User: The target is the archaeal large ribosomal subunit protein uL23. Where does my 71-residue minibinder sit on it?

Target: MKNRQILKFTHLTEKAMNNVERLNELVFVADIKASKPEIKKAIEDEYKVKVIRINTTIDQKKRKKVTVRLSEDNPAIDIATRLGMI

Starting binder: MSPRAHARRIAFFLRVKERMIRRTKERIKELKKQGSKKAKKELKKAKAKLKKAKENYQILYKKYEEVLAMI

Co-folded model of the target and the binder:
């Protein structure tokens, strides 16, 4: 699996930052051609976390934005910090 | 992103981590009142979580100091 080619990260918006604490959610940018199952697997394998919800949208800049909710055993803030999303 | 804006973002997450640490300490206190075998297992898990959270806080705080030095 080439997880680096599927997942790209960006600095979180203020709304996304609040949702890290409120909802245990992270926002990623993913390869436009990657499917939800591929993205979920990439996240779970790379960061050793359990994804309990995944949603994707295409934004105005034609980027695939992925919102993932992690299990409570996997604090999203620790992932955000590790990846420099801050 | 400017160093001031970056520092504000880091400060936000430092506060989030402080709240997480506080909640974990409170859970440890509650678990100590319980004497069951299950509570003792959960206590060990909560103590490990607290240790990791404190370590991650220090890492983030170091980054905060580095960003502040750019201002």
């Amino acid at each position: 699996m080439k997880n680096r080619q599927i997942l790209k990260f960006t600095h979180l918006t203020e709304k996304a930052m609040n949702n890290v604490e409120r909802l245990n959610e992270l926002v990623f940018v993913a390869d436009i051609k990657a499917s939800k199952p591929e993205i979920k697997k990439a996240i779970e394998d790379e960061y050793k976390v359990k994804v309990i919800r995944i949603n994707t949208t295409i934004d105005q800049k034609k980027r695939k934005k992925v919102t993932v909710r992690l299990s409570e055993d996997n604090p999203a803030i620790d992932i955000a910090t590790r990846l420099g999303m801050i | 992103m400017s160093p001031r804006a970056h520092a504000r973002r880091i400060a936000f997450f430092l506060r989030v981590k402080e709240r997480m640490i506080r909640r974990t300490k409170e859970r440890i206190k509650e678990l100590k009142k319980q004497g069951s075998k299950k509570a003792k297992k959960e206590l060990k898990k909560a103590k490990a979580k607290l240790k990791k959270a404190k370590e991650n806080y220090q890492i983030l705080y170091k980054k905060y100091e580095e960003v502040l030095a750019m201002i």

Model: Its two helices cover a mostly helical site, where the target's nonpolar M17, I77 and I86 lie among acidic E14, E21 and D78. All structures and binding effects here are computed, not measured.

User: In binder helix 1, F12 touches target M17 and N18; F13 touches target M17, V20, I77 and I86; K17 meets target I77 and D78. F12R, F13L and K17Y: gain, loss, or wash?

Model: A large predicted gain, making this mutant the parent sequence. R12 salt-bridges target E14, L13 retains most nonpolar contacts, and Y17 hydrogen-bonds to target D78 and T81. Any of these may contribute.

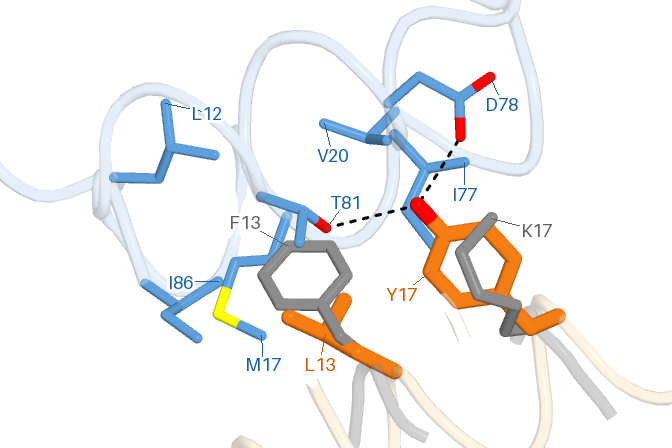
F13L and K17Y, old side chains gray and new orange, with target M17, I77, D78 and T81 in blue. Throughout, dashed lines are the polar contacts of just the one model drawn; only those that persist from model to model count as bonds in the text.

User: Binder R9 meets target L12, E14 and M17; V16 touches target E21 and I77; helix 2's K49 meets target E72 and P75. What's the effect of R9L, V16M and K49R?

Model: Neutral, as predicted; the parent sequence stays. The binder shifts, L9 loses arginine's polar bonds and M16 reaches target V20, so losses and gains may cancel.

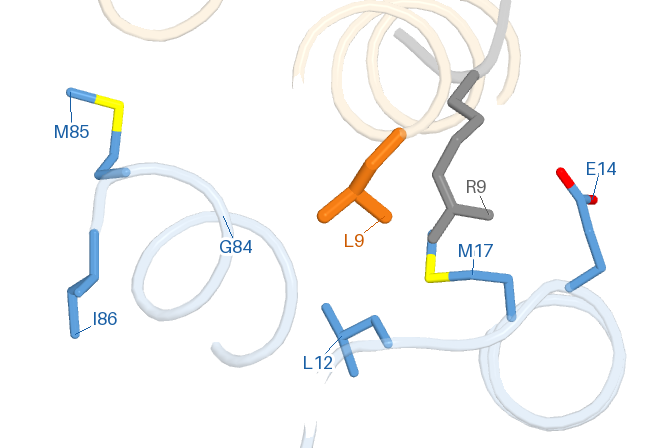
R9L with target L12, E14 and M17.

User: Binder L13 rests against target M17, I77 and I86, and N56 hydrogen-bonds to target D78. Do L13W and N56K tighten or loosen binding?

Model: Predicted binding is much looser. W13 touches more residues and K56 salt-bridges target D78, so contacts explain little, though binder R9 and R12 each lose a polar bond. Tryptophan may be too bulky.

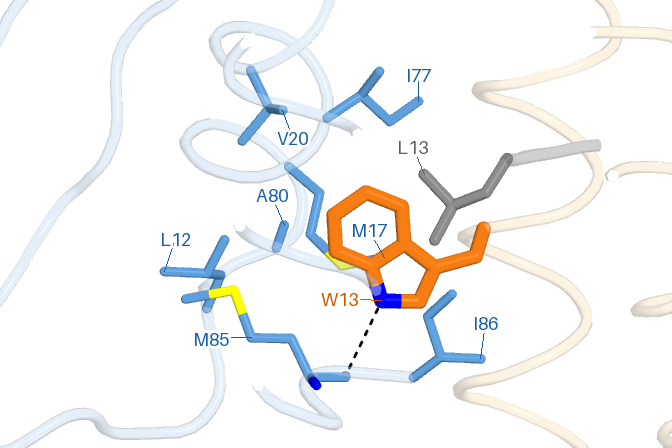
L13W with target M17, V20, I77 and M85.

User: Binder K45 pairs with target D73, and K49 bonds to target E72's backbone. How do K45R and K49Y affect the bound state?

Model: The modelled bound state is destabilised. R45 keeps the salt bridge, while Y49 touches target P75 without the backbone bond, a possible cost.

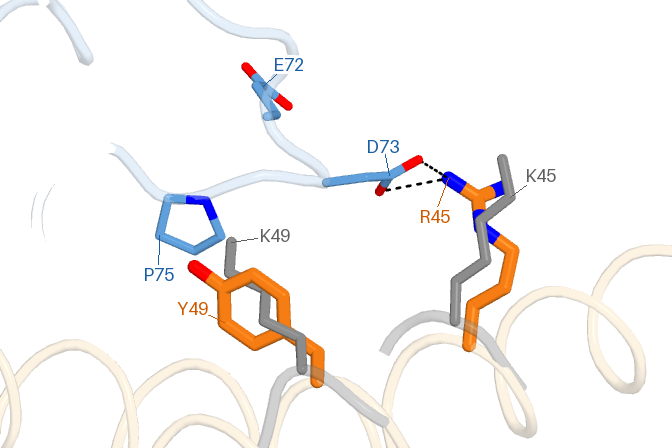
K45R and K49Y with target E72, D73 and P75.

User: Binder R12 meets target E14, M17 and N18, and K49 meets target E72 and P75. Characterise the outcome of R12L and K49F.

Model: Improved predicted binding, and both carry forward. In a shifted pose, binder L12 lies against target E14 and M17, and L13 reaches target A80. F49 has no stable partner, so the benefit may come from reseating the binder.

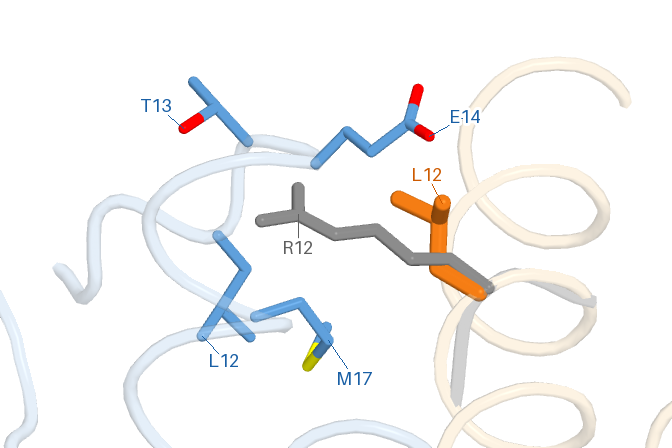
R12L with target E14 and M17, the old binder superimposed on the new pose.

User: Binder L12 touches target E14 and M17, K52 pairs with target D78, and L60 touches target T81. Would L12R, K52R and L60Y give a firmer hold?

Model: No, a far weaker one is predicted. No reliable placement emerges, leaving no contacts to explain why.

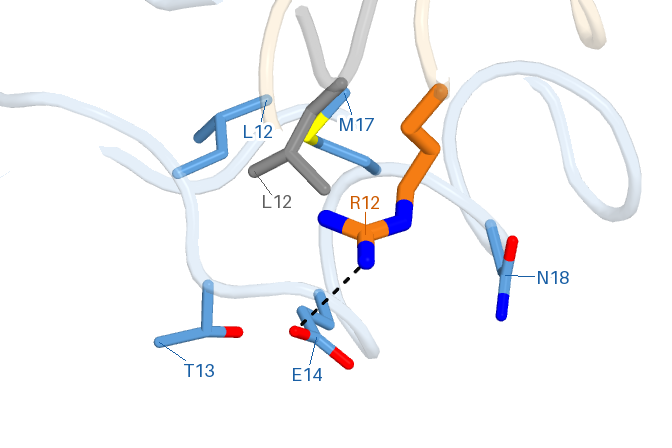
L12R with target E14, M17 and N18.

User: Binder Y17 touches target I77 and hydrogen-bonds to T81, while M20 touches target E21 and I77. Y17I and M20Y: gain, loss, or wash?

Model: A predicted gain, giving a new parent sequence. I17 keeps only target I77, and Y20 spans target E21 and I77. The aromatic ring may fit better one turn along, though neither replacement is isolated.

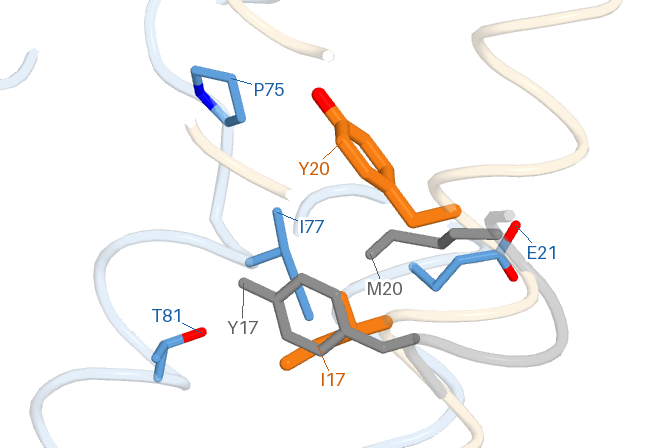
Y17I and M20Y with target E21, I77 and T81.

User: Binder R19 hydrogen-bonds to target N18, and L60 touches target T81 and M85. What's the effect of R19N and L60Y?

Model: Negative, by prediction. N19 touches target E21 instead, and Y60 bonds to target T81's backbone but leaves M85. The new contacts may not repay those lost.

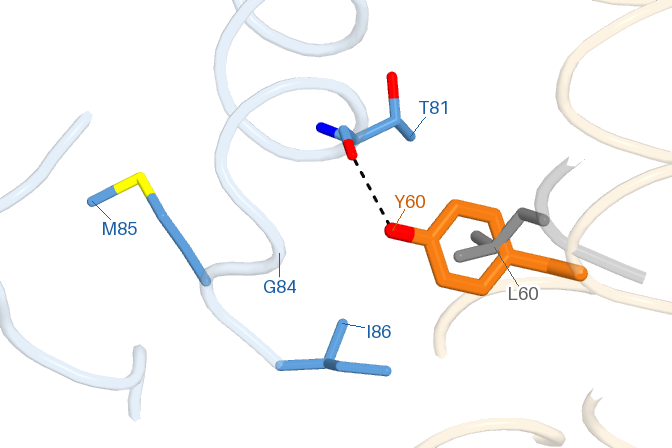
L60Y with target T81, M85 and I86.

User: Binder L13 sits against target M17 and A80, and helix 2's K63 against target M85. Does the L13H, K63M mutant bind more tightly or more loosely?

Model: Far more loosely, as modelled. H13 hydrogen-bonds to target T81 but leaves A80, and M63 makes no lasting contact. A polar ring may suit this greasy patch poorly.

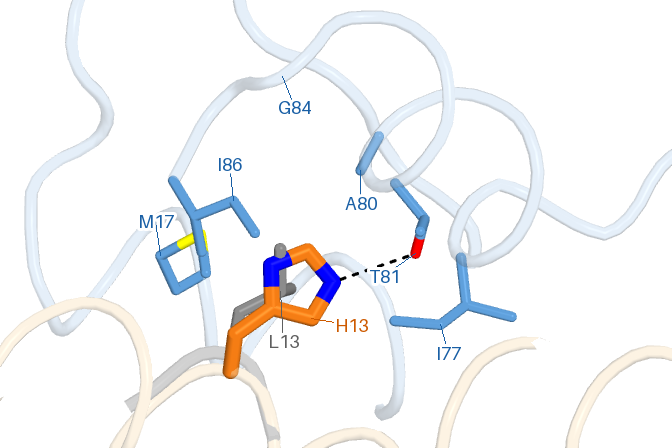
L13H with target M17, A80 and T81.

User: Binder V16 touches target M17 and E21, and K63 touches target M85. What do V16K and K63V do to the bound state?

Model: It is predicted to be greatly destabilised, with no dependable arrangement. Burying charge beside target M17 could be costly, but that is conjecture.

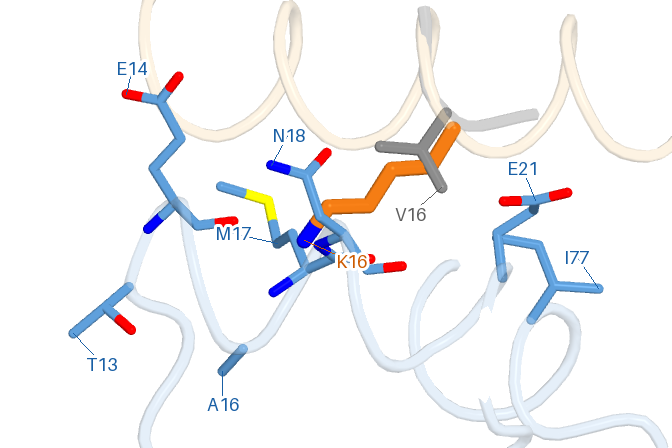
V16K with target M17 and E21, the mutant superimposed on the earlier pose.

User: Binder H6 bonds to the target backbone at G84 and I86, with V16 and K63 placed as before. Characterise the outcome of H6E, V16F and K63I.

Model: Severely impaired predicted binding. E6 only grazes target G84, although F16 adds target N18 and I63 keeps target M85. Glutamate cannot donate hydrogen bonds to backbone carbonyls, which may matter.

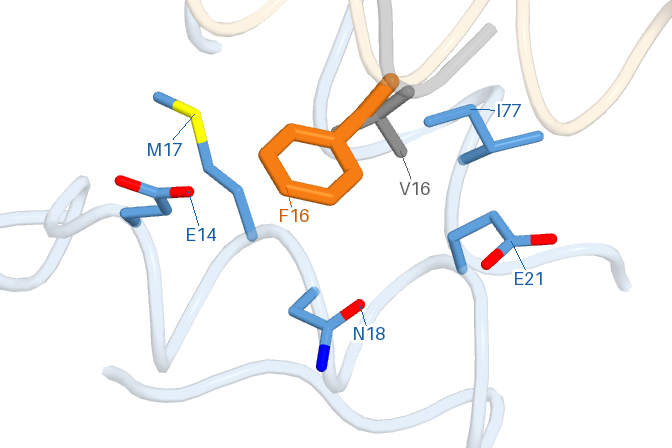
V16F with target M17, N18 and E21.

User: Binder Y20 touches target E21 and I77, and R23 salt-bridges that glutamate. Would Y20L and R23I hold the target more firmly?

Model: No, much less firmly in the prediction. The binder moves, both new side chains meet target M17, and neither touches E21. Losing that anchor is a plausible cause.

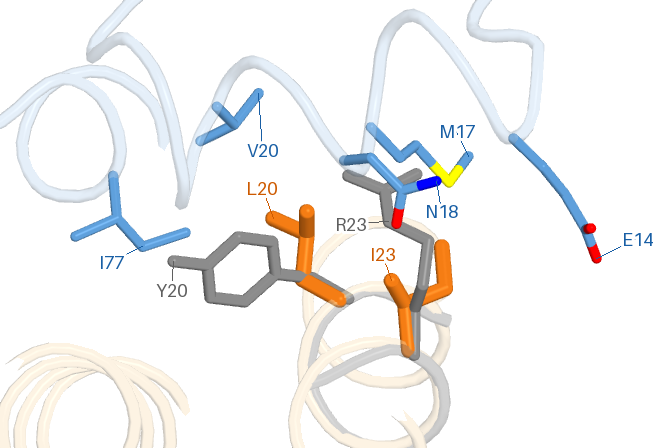
Y20L and R23I with target M17 and V20, the old binder superimposed on the new pose.

User: Binder M1, in the terminal loop, brushes target I86, and L13 touches target M17 and A80. M1T and L13I: gain, loss, or wash?

Model: A predicted wash, so the parent sequence stands. T1 has no consistent partner, and I13 keeps both contacts, probably because it matches leucine's size and greasiness.

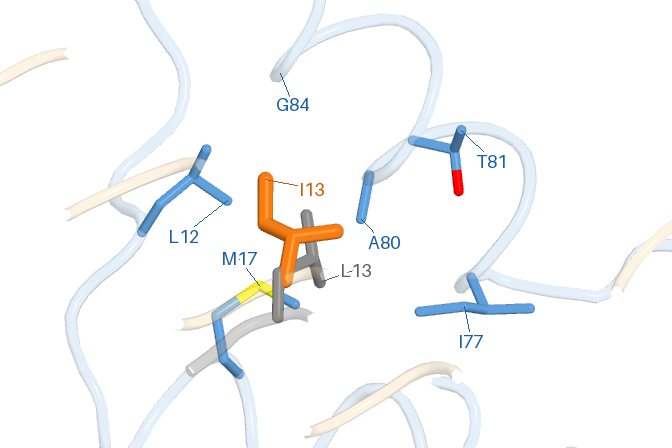
L13I with target M17 and A80.

User: Binder V16 touches target M17 and E21, I17 touches target I77, and K63 touches target M85. What's the effect of V16N, I17Q and K63I?

Model: Strongly negative for predicted binding. No trustworthy pose forms, so I can only infer that amides suit this nonpolar surface badly.

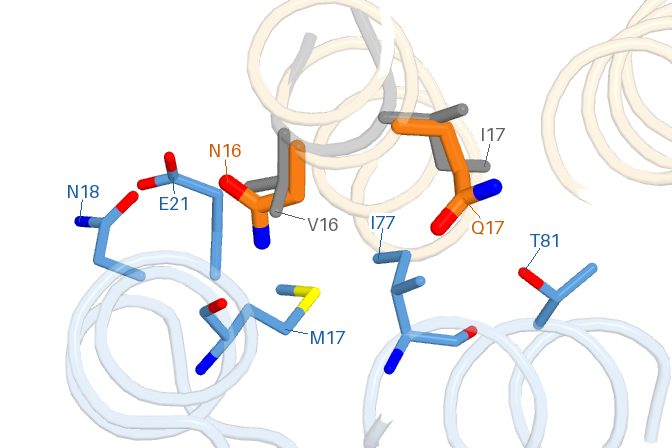
V16N and I17Q with target M17, E21 and I77, the mutant superimposed on the earlier pose.

User: Binder L13 touches target M17 and A80, and F49 now lies on target D73 and P75. Is binding tighter or looser with L13Q and F49L?

Model: Much looser, as computed. Q13 trades target A80 for I86, and L49 keeps only target P75. Added polarity and the missing ring could both contribute.

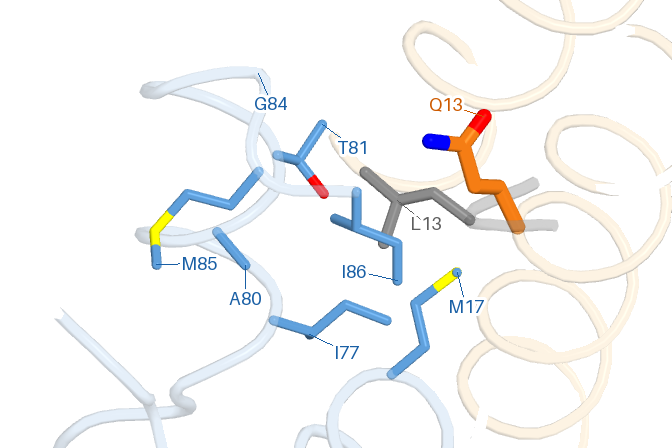
L13Q with target M17, A80 and I86.

User: Binder R19 bonds to target N18, F49 covers target D73 and P75, and K63 touches target M85. How do R19Y, F49L and K63L affect the bound state?

Model: The modelled complex is greatly destabilised. Y19 moves to target E21, L49 keeps only target P75, and L63 retains target M85. Binder N56 also releases target D78, so lost hydrogen bonds may be partly responsible.

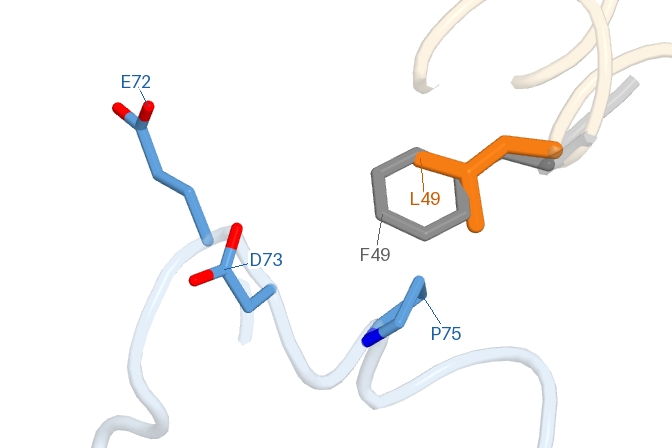
F49L with target E72, D73 and P75.

User: Which design comes out best?

Model: The one carrying F12L, F13L, K17I, M20Y and K49F. It has a confidently modelled interface and is predicted to bind far better than the start.

Final binder: MSPRAHARRIALLLRVIERYIRRTKERIKELKKQGSKKAKKELKKAKAFLKKAKENYQILYKKYEEVLAMI

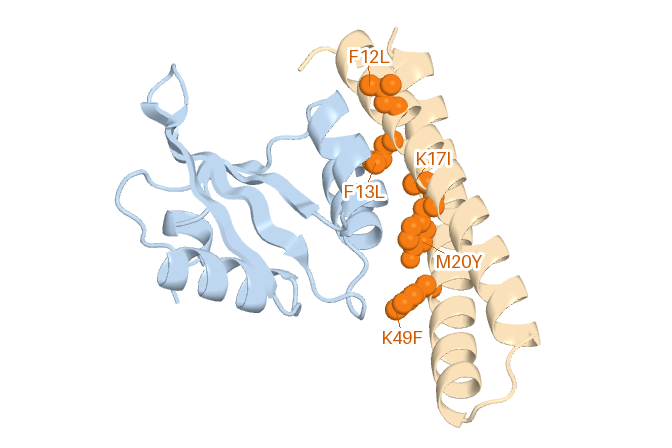
The final complex, target pale blue and binder pale orange, with side chains that differ from the start as orange spheres.

User: What does this target want from a binder?

Model: The predictions favor compact nonpolar side chains at binder positions 12, 13, 16 and 17, covering target M17, I77 and A80, with leucine or isoleucine at 13. They also favor flanking rings: binder Y20 against target E21 and I77, and F49 against target D73 and P75.

Around that core, the favored design keeps polar links from binder H6 and R9 to the target's terminal backbone, and from binder R19, R23, K45 and N56 to target N18, E21, D73 and D78, respectively. Binder I59, L60 and K63 cover target M85.

The predictions disfavor tryptophan at binder position 13, polar replacements at 13 or 16, and removing those polar links. Every mutant lacking K63 also fares far worse. Since replacements always come in groups, each single-position preference remains an inference.